How does an antibody grip a mostly helical surface where oily side chains sit among charged ones and exposed backbone? This site on a spore coat protein from Finegoldia offers leucines and phenylalanines to cover, but polar groups buried along with them need partners to replace the water they lose.

Target sequence: MANTEQKIMDLIPEEMKNKLPGFLQGGALSEIVNKVKEQHPDLYKKVEESEGQIPEDVKQKLTEVFNNFTQQK

Starting antibody Fv: VH: EVQLVQSGAEVKKPGSSVKVSCKASGGTSSITVFSWVRQAPGQGLEWMGGILPKYAETNYAQKFQGRVTITADESTSTAYMELSSLRSEDTAVYYCARWKIHFLNFYWDSWGQGTLVTVSS VL: NFMLTQPHSVSESPGKTVTISCTRSSGNIKDYATYWYQQRPGSAPTTVIYRANNRPSGVPDRFSGSIDSSSNSASLTISGLKTEDEADYYCQSGDGSEDDSVFGGGTKLTVL

This is the structural model for those sequences.
Amino acid sequence: MANTEQKIMDLIPEEMKNKLPGFLQGGALSEIVNKVKEQHPDLYKKVEESEGQIPEDVKQKLTEVFNNFTQQK
Amino acid sequence: EVQLVQSGAEVKKPGSSVKVSCKASGGTSSITVFSWVRQAPGQGLEWMGGILPKYAETNYAQKFQGRVTITADESTSTAYMELSSLRSEDTAVYYCARWKIHFLNFYWDSWGQGTLVTVSS
Amino acid sequence: NFMLTQPHSVSESPGKTVTISCTRSSGNIKDYATYWYQQRPGSAPTTVIYRANNRPSGVPDRFSGSIDSSSNSASLTISGLKTEDEADYYCQSGDGSEDDSVFGGGTKLTVL
């Protein structure tokens, strides 16, 4: 759990992290990870099952998910 | 929309404490962050701190660290701000505000009506 | 730690355009979220711009936000100025690595 969440958090681009609320960044990152788990459970599971490095195709898909999150209204 | 209703005005003596409540009603069941902002008479807005109950996270502005305690009761959708060791310069209107978290869109989408706290001898 | 600096007051005539600046003292402003709030006398603040240039639902499109990296500032622009726009305006920003949330000093807009 903590390892999976941390792996996903580490993939969030730094420029996106910088634009999160400054006073509650930890909670904001946790919410992003929870949205990945809720809306993309297959990607979450692939990270959870990975040993060491996340597969490159999974990284690309997660990056697309993060970009889509920036465009939600 | 979410409405935030705060407890009524209070008159306090220096050295005492005040606890202001903020109840959220309406809106969706999305994640909720409560923040507290104060405004002394004729002055600007000053951030005091906030709480994200889902992840048990609180943060306080450095100026108030050690004097402010922010708590929440999720069952009643109510946040509380307690300020201790009150001084005359703590006389202000105290606002609660809800921070909207919807994916990566973060902003204060609702403000309470304000609670006047007067500190006088 | 950083500060946000706003002019103390601005004024302009109805129908015209006004711009209110908000200068960040450290860190590149484009790397952080900047917010704008309107506070009419005797009222709680309301959000008019979030994340530099987005409007919440119900905010007229004559309110717009922008940033300028060369001056390290954000701006709130109000076009087609109306008398009801007379209010105090605050910018707000943070720094995720510092757990800071800071308001500018506020700008009084007078509509003559």
């Amino acid at each position: 759990m903590a390892n999976t969440e941390q792996k996903i958090m580490d993939l969030i681009p730094e420029e996106m992290k910088n634009k999160l609320p400054g006073f509650l960044q930890g909670g904001a990152l946790s919410e992003i990870v929870n949205k990945v788990k809720e809306q993309h459970p297959d990607l979450y599971k692939k990270v959870e099952e990975s040993e060491g490095q996340i597969p490159e195709d999974v990284k690309q898909k997660l990056t697309e998910v993060f970009n889509n999150f920036t465009q939600q209204k | 929309e979410v409405q935030l209703v705060q407890s009524g005005a209070e008159v306090k003596k220096p050295g005492s404490s005040v606890k202001v409540s903020c109840k959220a009603s309406g809106g969706t069941s999305s994640i909720t962050v409560f923040s507290w902002v104060r405004q002394a008479p004729g002055q600007g807005l000053e951030w005091m701190g906030g709480i994200l109950p889902k992840y048990a996270e609180t943060n306080y502005a450095q100026k108030f660290q050690g004097r402010v305690t922010i708590t929440a009761d999720e069952s009643t959708s109510t946040a509380y701000m307690e300020l201790s060791s009150l001084r005359s310069e703590d006389t202000a209107v105290y606002y609660c505000a809800r921070w909207k978290i919807h994916f990566l869109n973060f902003y204060w989408d609702s403000w309470g009506q304000g609670t006047l706290v007067t500190v006088s001898s | 730690n950083f500060m946000l600096t706003q002019p103390h007051s601005v004024s302009e005539s109805p129908g015209k355009t006004v711009t209110i600046s908000c200068t960040r003292s450290s860190g590149n402003i484009k790397d952080y979220a900047t917010y704008w709030y309107q506070q009419r006398p005797g009222s709680a603040p309301t959000t008019v711009i979030y994340r530099a240039n987005n409007r919440p639902s119900g905010v007229p499109d004559r309110f717009s936000g922008s940033i300028d990296s060369s001056s390290n500032s954000a701006s709130l622009t109000i076009s087609g100025l109306k008398t009801e726009d007379e209010a105090d305006y605050y910018c707000q920003s943070g720094d995720g690595s510092e757990d800071d949330s800071v308001f500018g000093g506020g700008t009084k807009l007078t509509v003559l």

Every structure and outcome here comes from computational prediction, and none is measured. Numbering runs sequentially along each chain. Antibody residues carry the label VH or VL, and unlabelled residues belong to the target.

Problem: What do VH p.Leu52Trp in CDR-H2 and VL p.Gly94His in CDR-L3 do to the starting antibody?

Solution: The design is predicted to bind better and becomes the parent for further mutations. VH Trp52 keeps the leucine's contacts with Leu24 and Gly27, and its broad ring also reaches Ada28 and Glu31. VL His94 replaces a glycine that has no stable contact, lying against Lys19, Leu20 and Pro21 and hydrogen bonding to the backbone of the first two. The added coverage probably outweighs a few contacts lost elsewhere, though either mutation could be responsible.

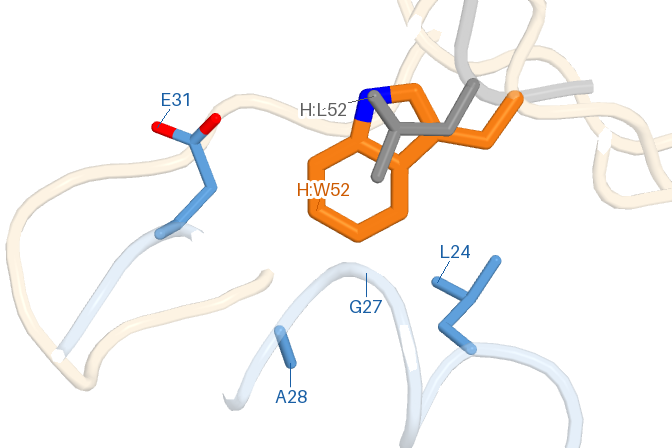
VH p.Leu52Trp, with the old side chain in gray, the new one in orange, and target Leu24, Gly27, Ala28 and Glu31 in blue. The close-ups each come from a single predicted structure, whose polar contacts are dashed; only those that persist from model to model count as bonds in the text.

Problem: How does the parent respond to VH p.Thr58Lys in CDR-H2 and VL p.Asn54Gln in CDR-L2?

Solution: Its rank hardly moves, so neither is kept. VH Lys58 gains a faint contact with Phe23, while VL Gln54 gives up one with Lys73. Both positions appear peripheral.

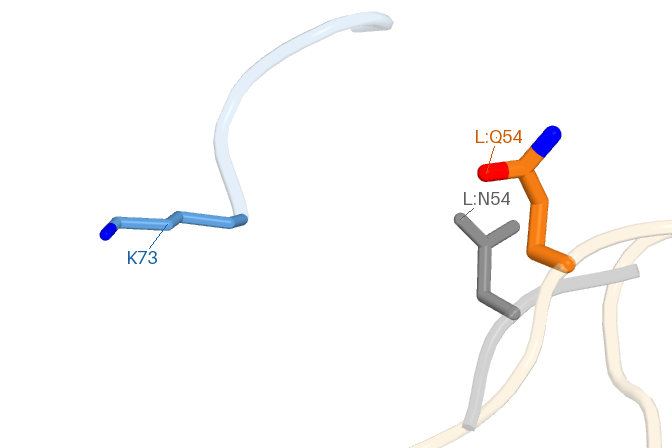
VL p.Asn54Gln beside target Lys73.

Problem: What follows from VH p.Glu57Ala in CDR-H2 with VH p.Tyr107Ile in CDR-H3?

Solution: This design outperforms the parent in silico and replaces it. VH Glu57 rests on Gly26 and hydrogen bonds to the Gly27 backbone, whereas alanine only grazes Phe23. Neither residue at VH 107 holds the target. Elsewhere, VH Leu104 gains Met16 as VH His102 and VH Phe103 lose contacts. Removing a charge near a hydrophobic patch may help, as may a resettled CDR-H3, but the contacts give no clear answer.

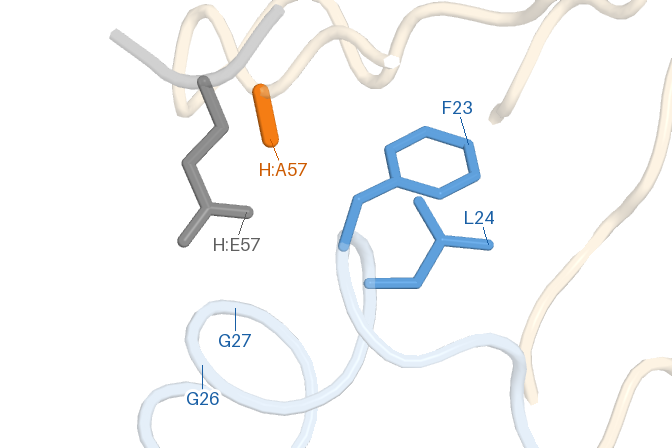
VH p.Glu57Ala with target Phe23, Leu24, Gly26 and Gly27.

Problem: What happens when CDR-H2 takes VH p.Ile51Trp and VH p.Asn59Ile, and CDR-L3 takes VL p.His94Tyr and VL p.Gly96His?

Solution: The result is a poorer predicted binder, and the parent stays. Both VH positions meet Phe23 much as before. VL Tyr94 adds hydrogen bonds to the backbone from Asn18 to Leu20, and VL His96 settles against Asn18. These gains do not explain the decline, which might reflect the strain of fitting several larger rings.

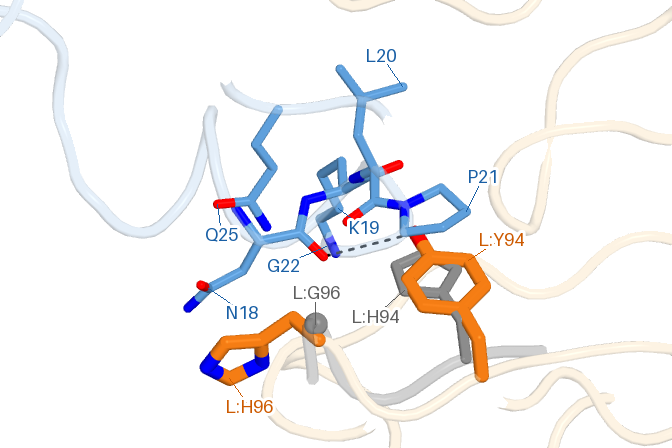
VL p.His94Tyr and VL p.Gly96His with target Asn18 through Gly22, and Gln25.

Problem: Where do VH p.Ile31Asn in CDR-H1 and VL p.Lys30Gly in CDR-L1 leave the design?

Solution: It ranks level with the parent, which is retained. VH 31 skims Glu31 either way. VL 30 hydrogen bonds to Lys19 through its own backbone, so glycine can make the same bond.

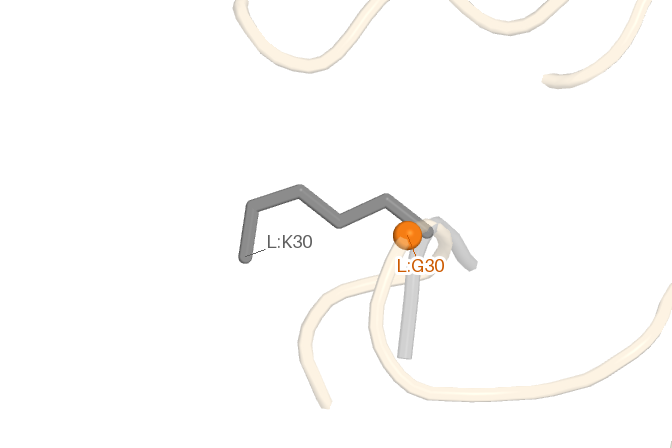
VL p.Lys30Gly, with no target residue near enough to draw.

Problem: What is the effect of VH p.Tyr55Pro in CDR-H2 plus VL p.Ser97Val in CDR-L3?

Solution: The design is predicted to bind far more weakly and is dropped. VH Tyr55 lies across Gly27, Ser30 and Glu31 and hydrogen bonds to Glu31. Proline does none of this, and the neighbouring salt bridge from VH Lys54 to Glu31 also disappears. VL 97 has no lasting contact in either form, making the tyrosine's replacement the likelier cause.

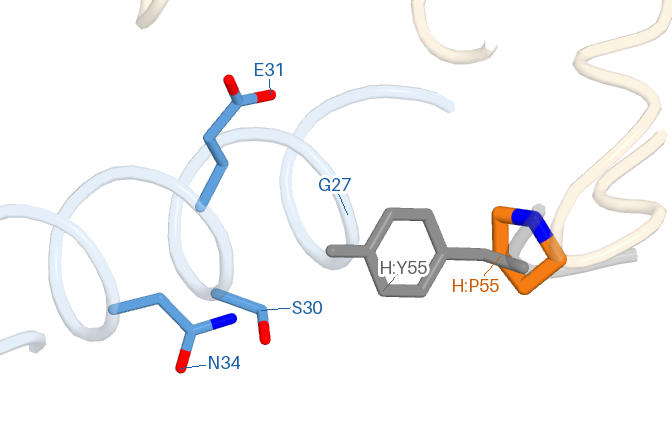
VH p.Tyr55Pro facing target Gly27, Ser30, Glu31 and Asn34.

Problem: How does CDR-L3 fare with VL p.His94Ser and VL p.Ser101Val?

Solution: Predicted binding is essentially unchanged, and the parent stands. VL Ser94 keeps the histidine's contact with Pro21 but loses Leu20, while VL Val101 just reaches Pro21. A ring at VL 94 seems dispensable, at least in this pairing.

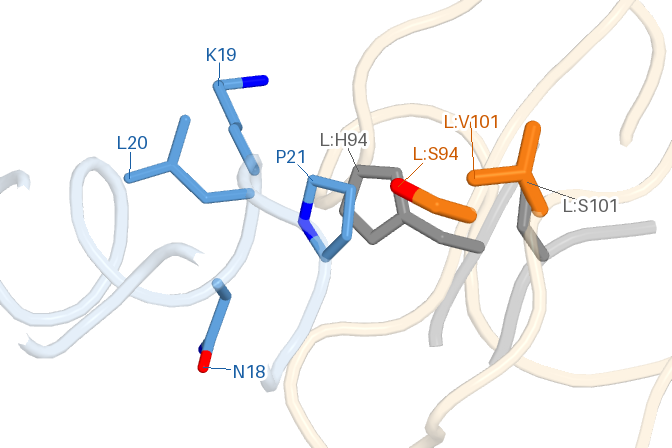
VL p.His94Ser and VL p.Ser101Val near target Asn18 through Pro21.

Problem: What comes of VH p.Tyr55Asp together with VL p.Arg51Thr in CDR-L2?

Solution: The pair ranks far lower and is discarded. VH Asp55 loses the tyrosine's packing and hydrogen bond, while VL 51 has no stable contact before or after. Aspartate is probably too short to cover the helix, and Glu31 may repel its negative charge.

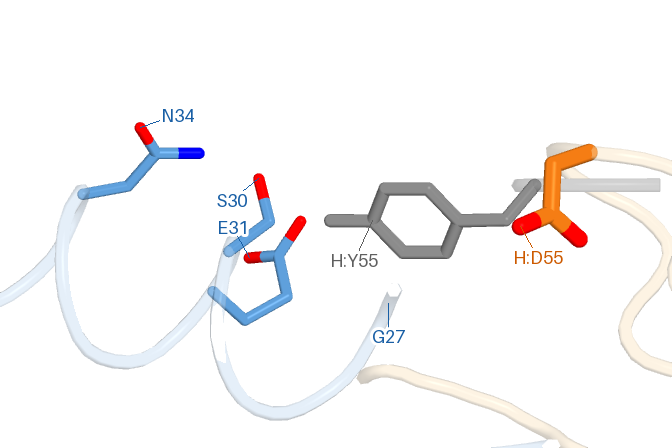
VH p.Tyr55Asp with target Gly27, Ser30, Glu31 and Asn34.

Problem: What if VH p.Thr58Lys is paired with VH p.His102Leu in CDR-H3?

Solution: The design ties with the parent in silico and is not adopted. VH 58 still only brushes Phe23, and VH 102 trades a marginal contact with Phe69 for one with Lys73. The leucine apparently finds little hydrophobic surface to bury.

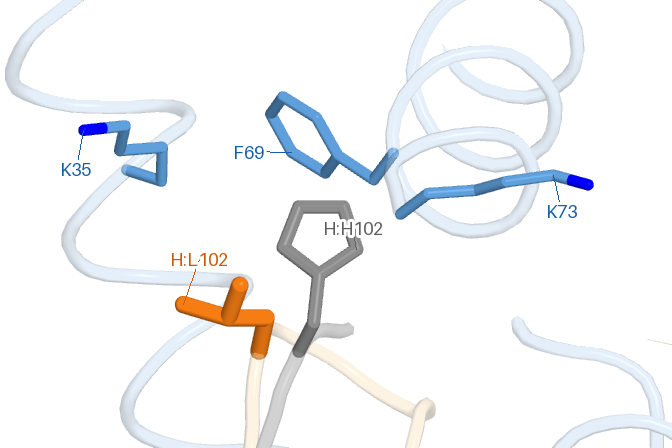
VH p.His102Leu among target Lys35, Phe69 and Lys73.

Problem: How do VH p.Ile101Phe in CDR-H3 and VL p.Ala33Gln in CDR-L1 compare with the parent?

Solution: They rank about the same and are left behind. VH Ile101 touches Leu24, whereas phenylalanine meets Ala28, Glu31 and Ile32, perhaps an even exchange of one patch for another. VL 33 stays at the fringe of Lys19.

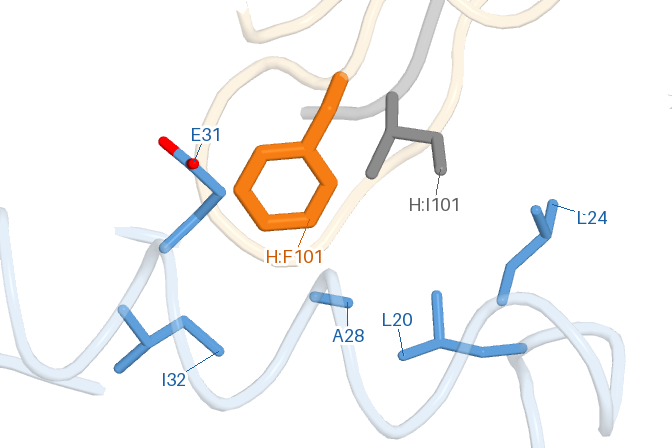
VH p.Ile101Phe with target Leu20, Leu24, Ala28, Glu31 and Ile32.

Problem: What does VH p.Lys54Tyr do alongside the CDR-L1 mutations VL p.Lys30Gln, VL p.Tyr32Ser and VL p.Tyr35Glu?

Solution: The combination underperforms in silico, so the parent remains. VH Tyr54 cannot form the lysine's salt bridge with Glu31, and VH Trp52 loses that residue too. VL Gln30 preserves the backbone bond to Lys19, VL Ser32 exchanges packing against Asn18 for another such bond, and VL Glu35 loses a light touch on Lys19. The broken charge pair is a plausible cause, though the VL mutations may contribute.

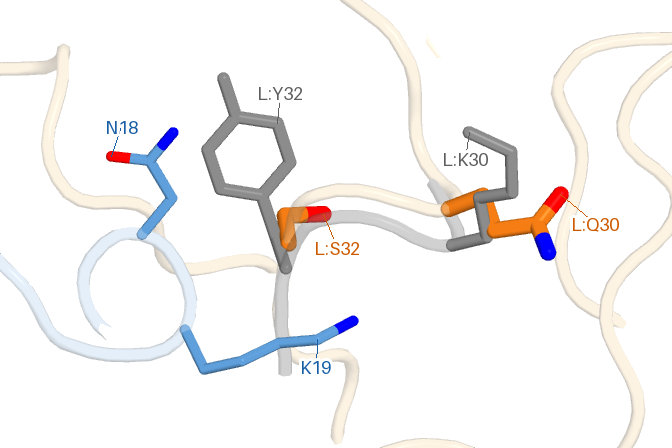
VL p.Tyr32Ser and VL p.Lys30Gln beside target Asn18 and Lys19.

Problem: What results from VH p.Val33Pro in CDR-H1 and VH p.Ala57Thr in CDR-H2?

Solution: This design is predicted to bind worse and is set aside. VH Pro33 contacts Leu24 as valine does, and VH Thr57 gains a hydrogen bond to the Phe23 backbone. The contacts leave the loss unexplained, although proline's constrained backbone may suit this position poorly.

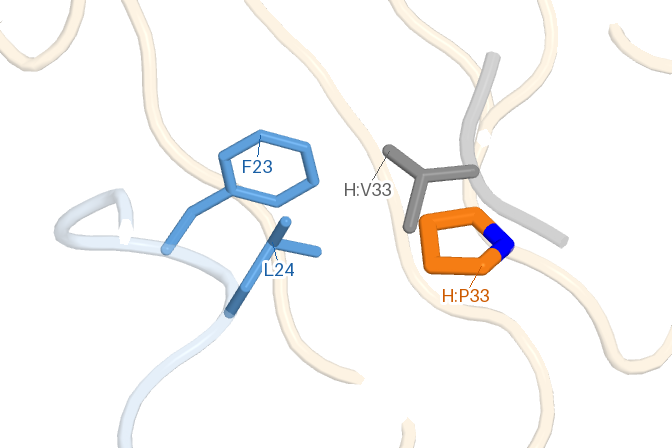
VH p.Val33Pro next to target Phe23 and Leu24.

Problem: How does the antibody take VH p.Tyr55Ala with VL p.Glu98Asp in CDR-L3?

Solution: It ranks lower, and neither mutation carries forward. VH Ala55 retains only a trace of contact with Gly27, and the VH Lys54 salt bridge is lost. VL Asp98 merely grazes Gly22. Alanine brings neither proline's rigidity nor aspartate's charge, which may explain the milder decline and suggests that the missing tyrosine is itself a cost.

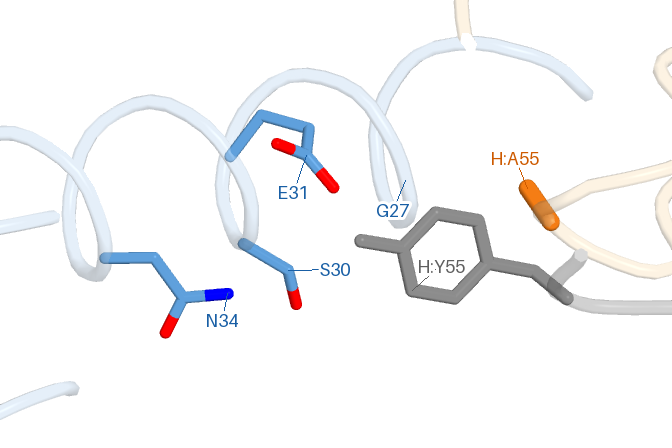
VH p.Tyr55Ala opposite target Gly27, Ser30, Glu31 and Asn34.

Problem: What happens with VH p.Thr58Lys, VH p.Phe106Leu in CDR-H3, and the CDR-L3 mutations VL p.Gly96Leu and VL p.Ser101Thr?

Solution: The design is predicted to bind more tightly and becomes the parent. VH Leu106 keeps the phenylalanine's contacts with Pro21 and Leu24 but releases Leu20, whose backbone now hydrogen bonds to VL His94. VL Leu96 rests on Asn18, where glycine has only glancing contacts nearby, and VH His102 engages Gln72. VH Lys58 and VL Thr101 scarcely meet the target. A better fit around Asn18 to Pro21 is plausible, but no single mutation can claim the gain.

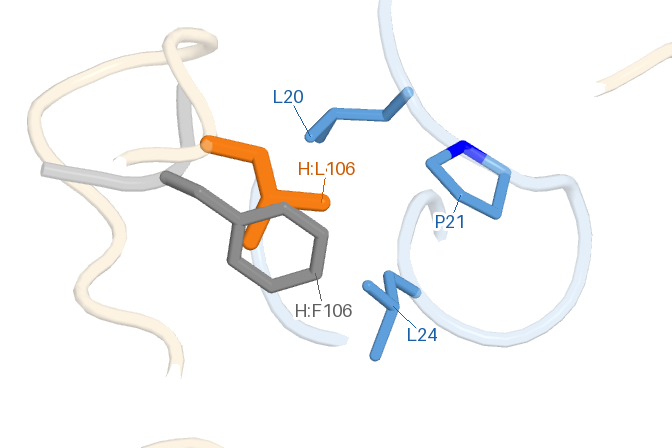
VH p.Phe106Leu with target Leu20, Pro21 and Leu24.

Problem: What do VH p.Asn105Gln in CDR-H3 and VL p.Asp31Thr in CDR-L1 change?

Solution: Predicted binding holds steady, so the parent is kept. VH 105 remains at the edge of Leu20, VL Thr31 sits more firmly on Asn18 than aspartate does, and VH Leu104 picks up Lys17 and Leu20. The extra packing brings no evident benefit.

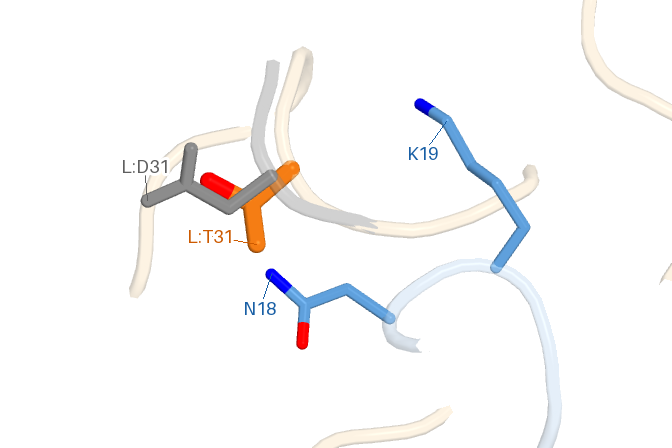
VL p.Asp31Thr near target Asn18 and Lys19.

The best design overall carries VH p.Leu52Trp, p.Glu57Ala, p.Thr58Lys, p.Phe106Leu and p.Tyr107Ile, with VL p.Gly94His, p.Gly96Leu and p.Ser101Thr. It ranks far higher than the starting antibody, and its interface is predicted with moderate confidence.

Final sequence: VH: EVQLVQSGAEVKKPGSSVKVSCKASGGTSSITVFSWVRQAPGQGLEWMGGIWPKYAAKNYAQKFQGRVTITADESTSTAYMELSSLRSEDTAVYYCARWKIHFLNLIWDSWGQGTLVTVSS VL: NFMLTQPHSVSESPGKTVTISCTRSSGNIKDYATYWYQQRPGSAPTTVIYRANNRPSGVPDRFSGSIDSSSNSASLTISGLKTEDEADYYCQSHDLSEDDTVFGGGTKLTVL

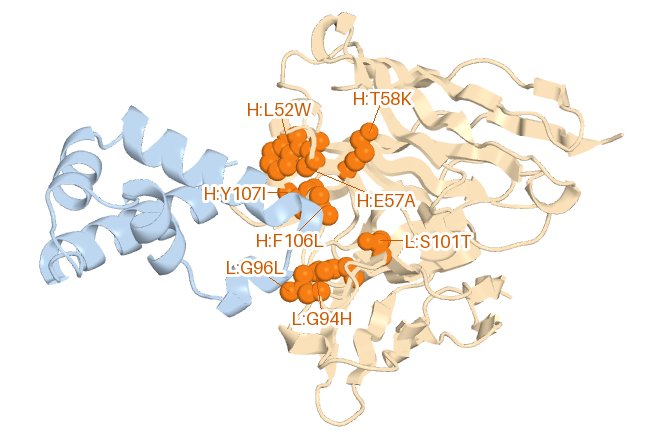
The final complex, with the target in pale blue, the antibody in pale orange, and side chains that differ from the start as orange spheres.

So what does this target want? Along Gly27 to Glu31, the predictions favor broad aromatic side chains at VH 52 and VH 55, with a positive charge at VH 54 to pair with Glu31. The case is strongest for VH Tyr55, since every design replacing it ranks lower.

The modelled hydrophobic contacts centre on Leu24, covered by VH Val33, Trp52, Trp99, Ile101 and Leu106. VH Trp47 meets the target's Phe23, while VH Phe103 and VH Leu104 share the patch formed by Met16, Ile32, Phe66 and Phe69. Along Asn18 to Pro21, the favored design offers packing and hydrogen bonds from VL His94 and packing from VL Leu96, although serine at VL 94 is tolerated in one pairing.

The predictions also lean toward a small, neutral residue at VH 57. They disfavor designs that strip Glu31 of its partners, put proline at VH 33 or VH 55, or add several bulky rings at once around the existing ones. Extra contacts alone do not ensure a better predicted binder.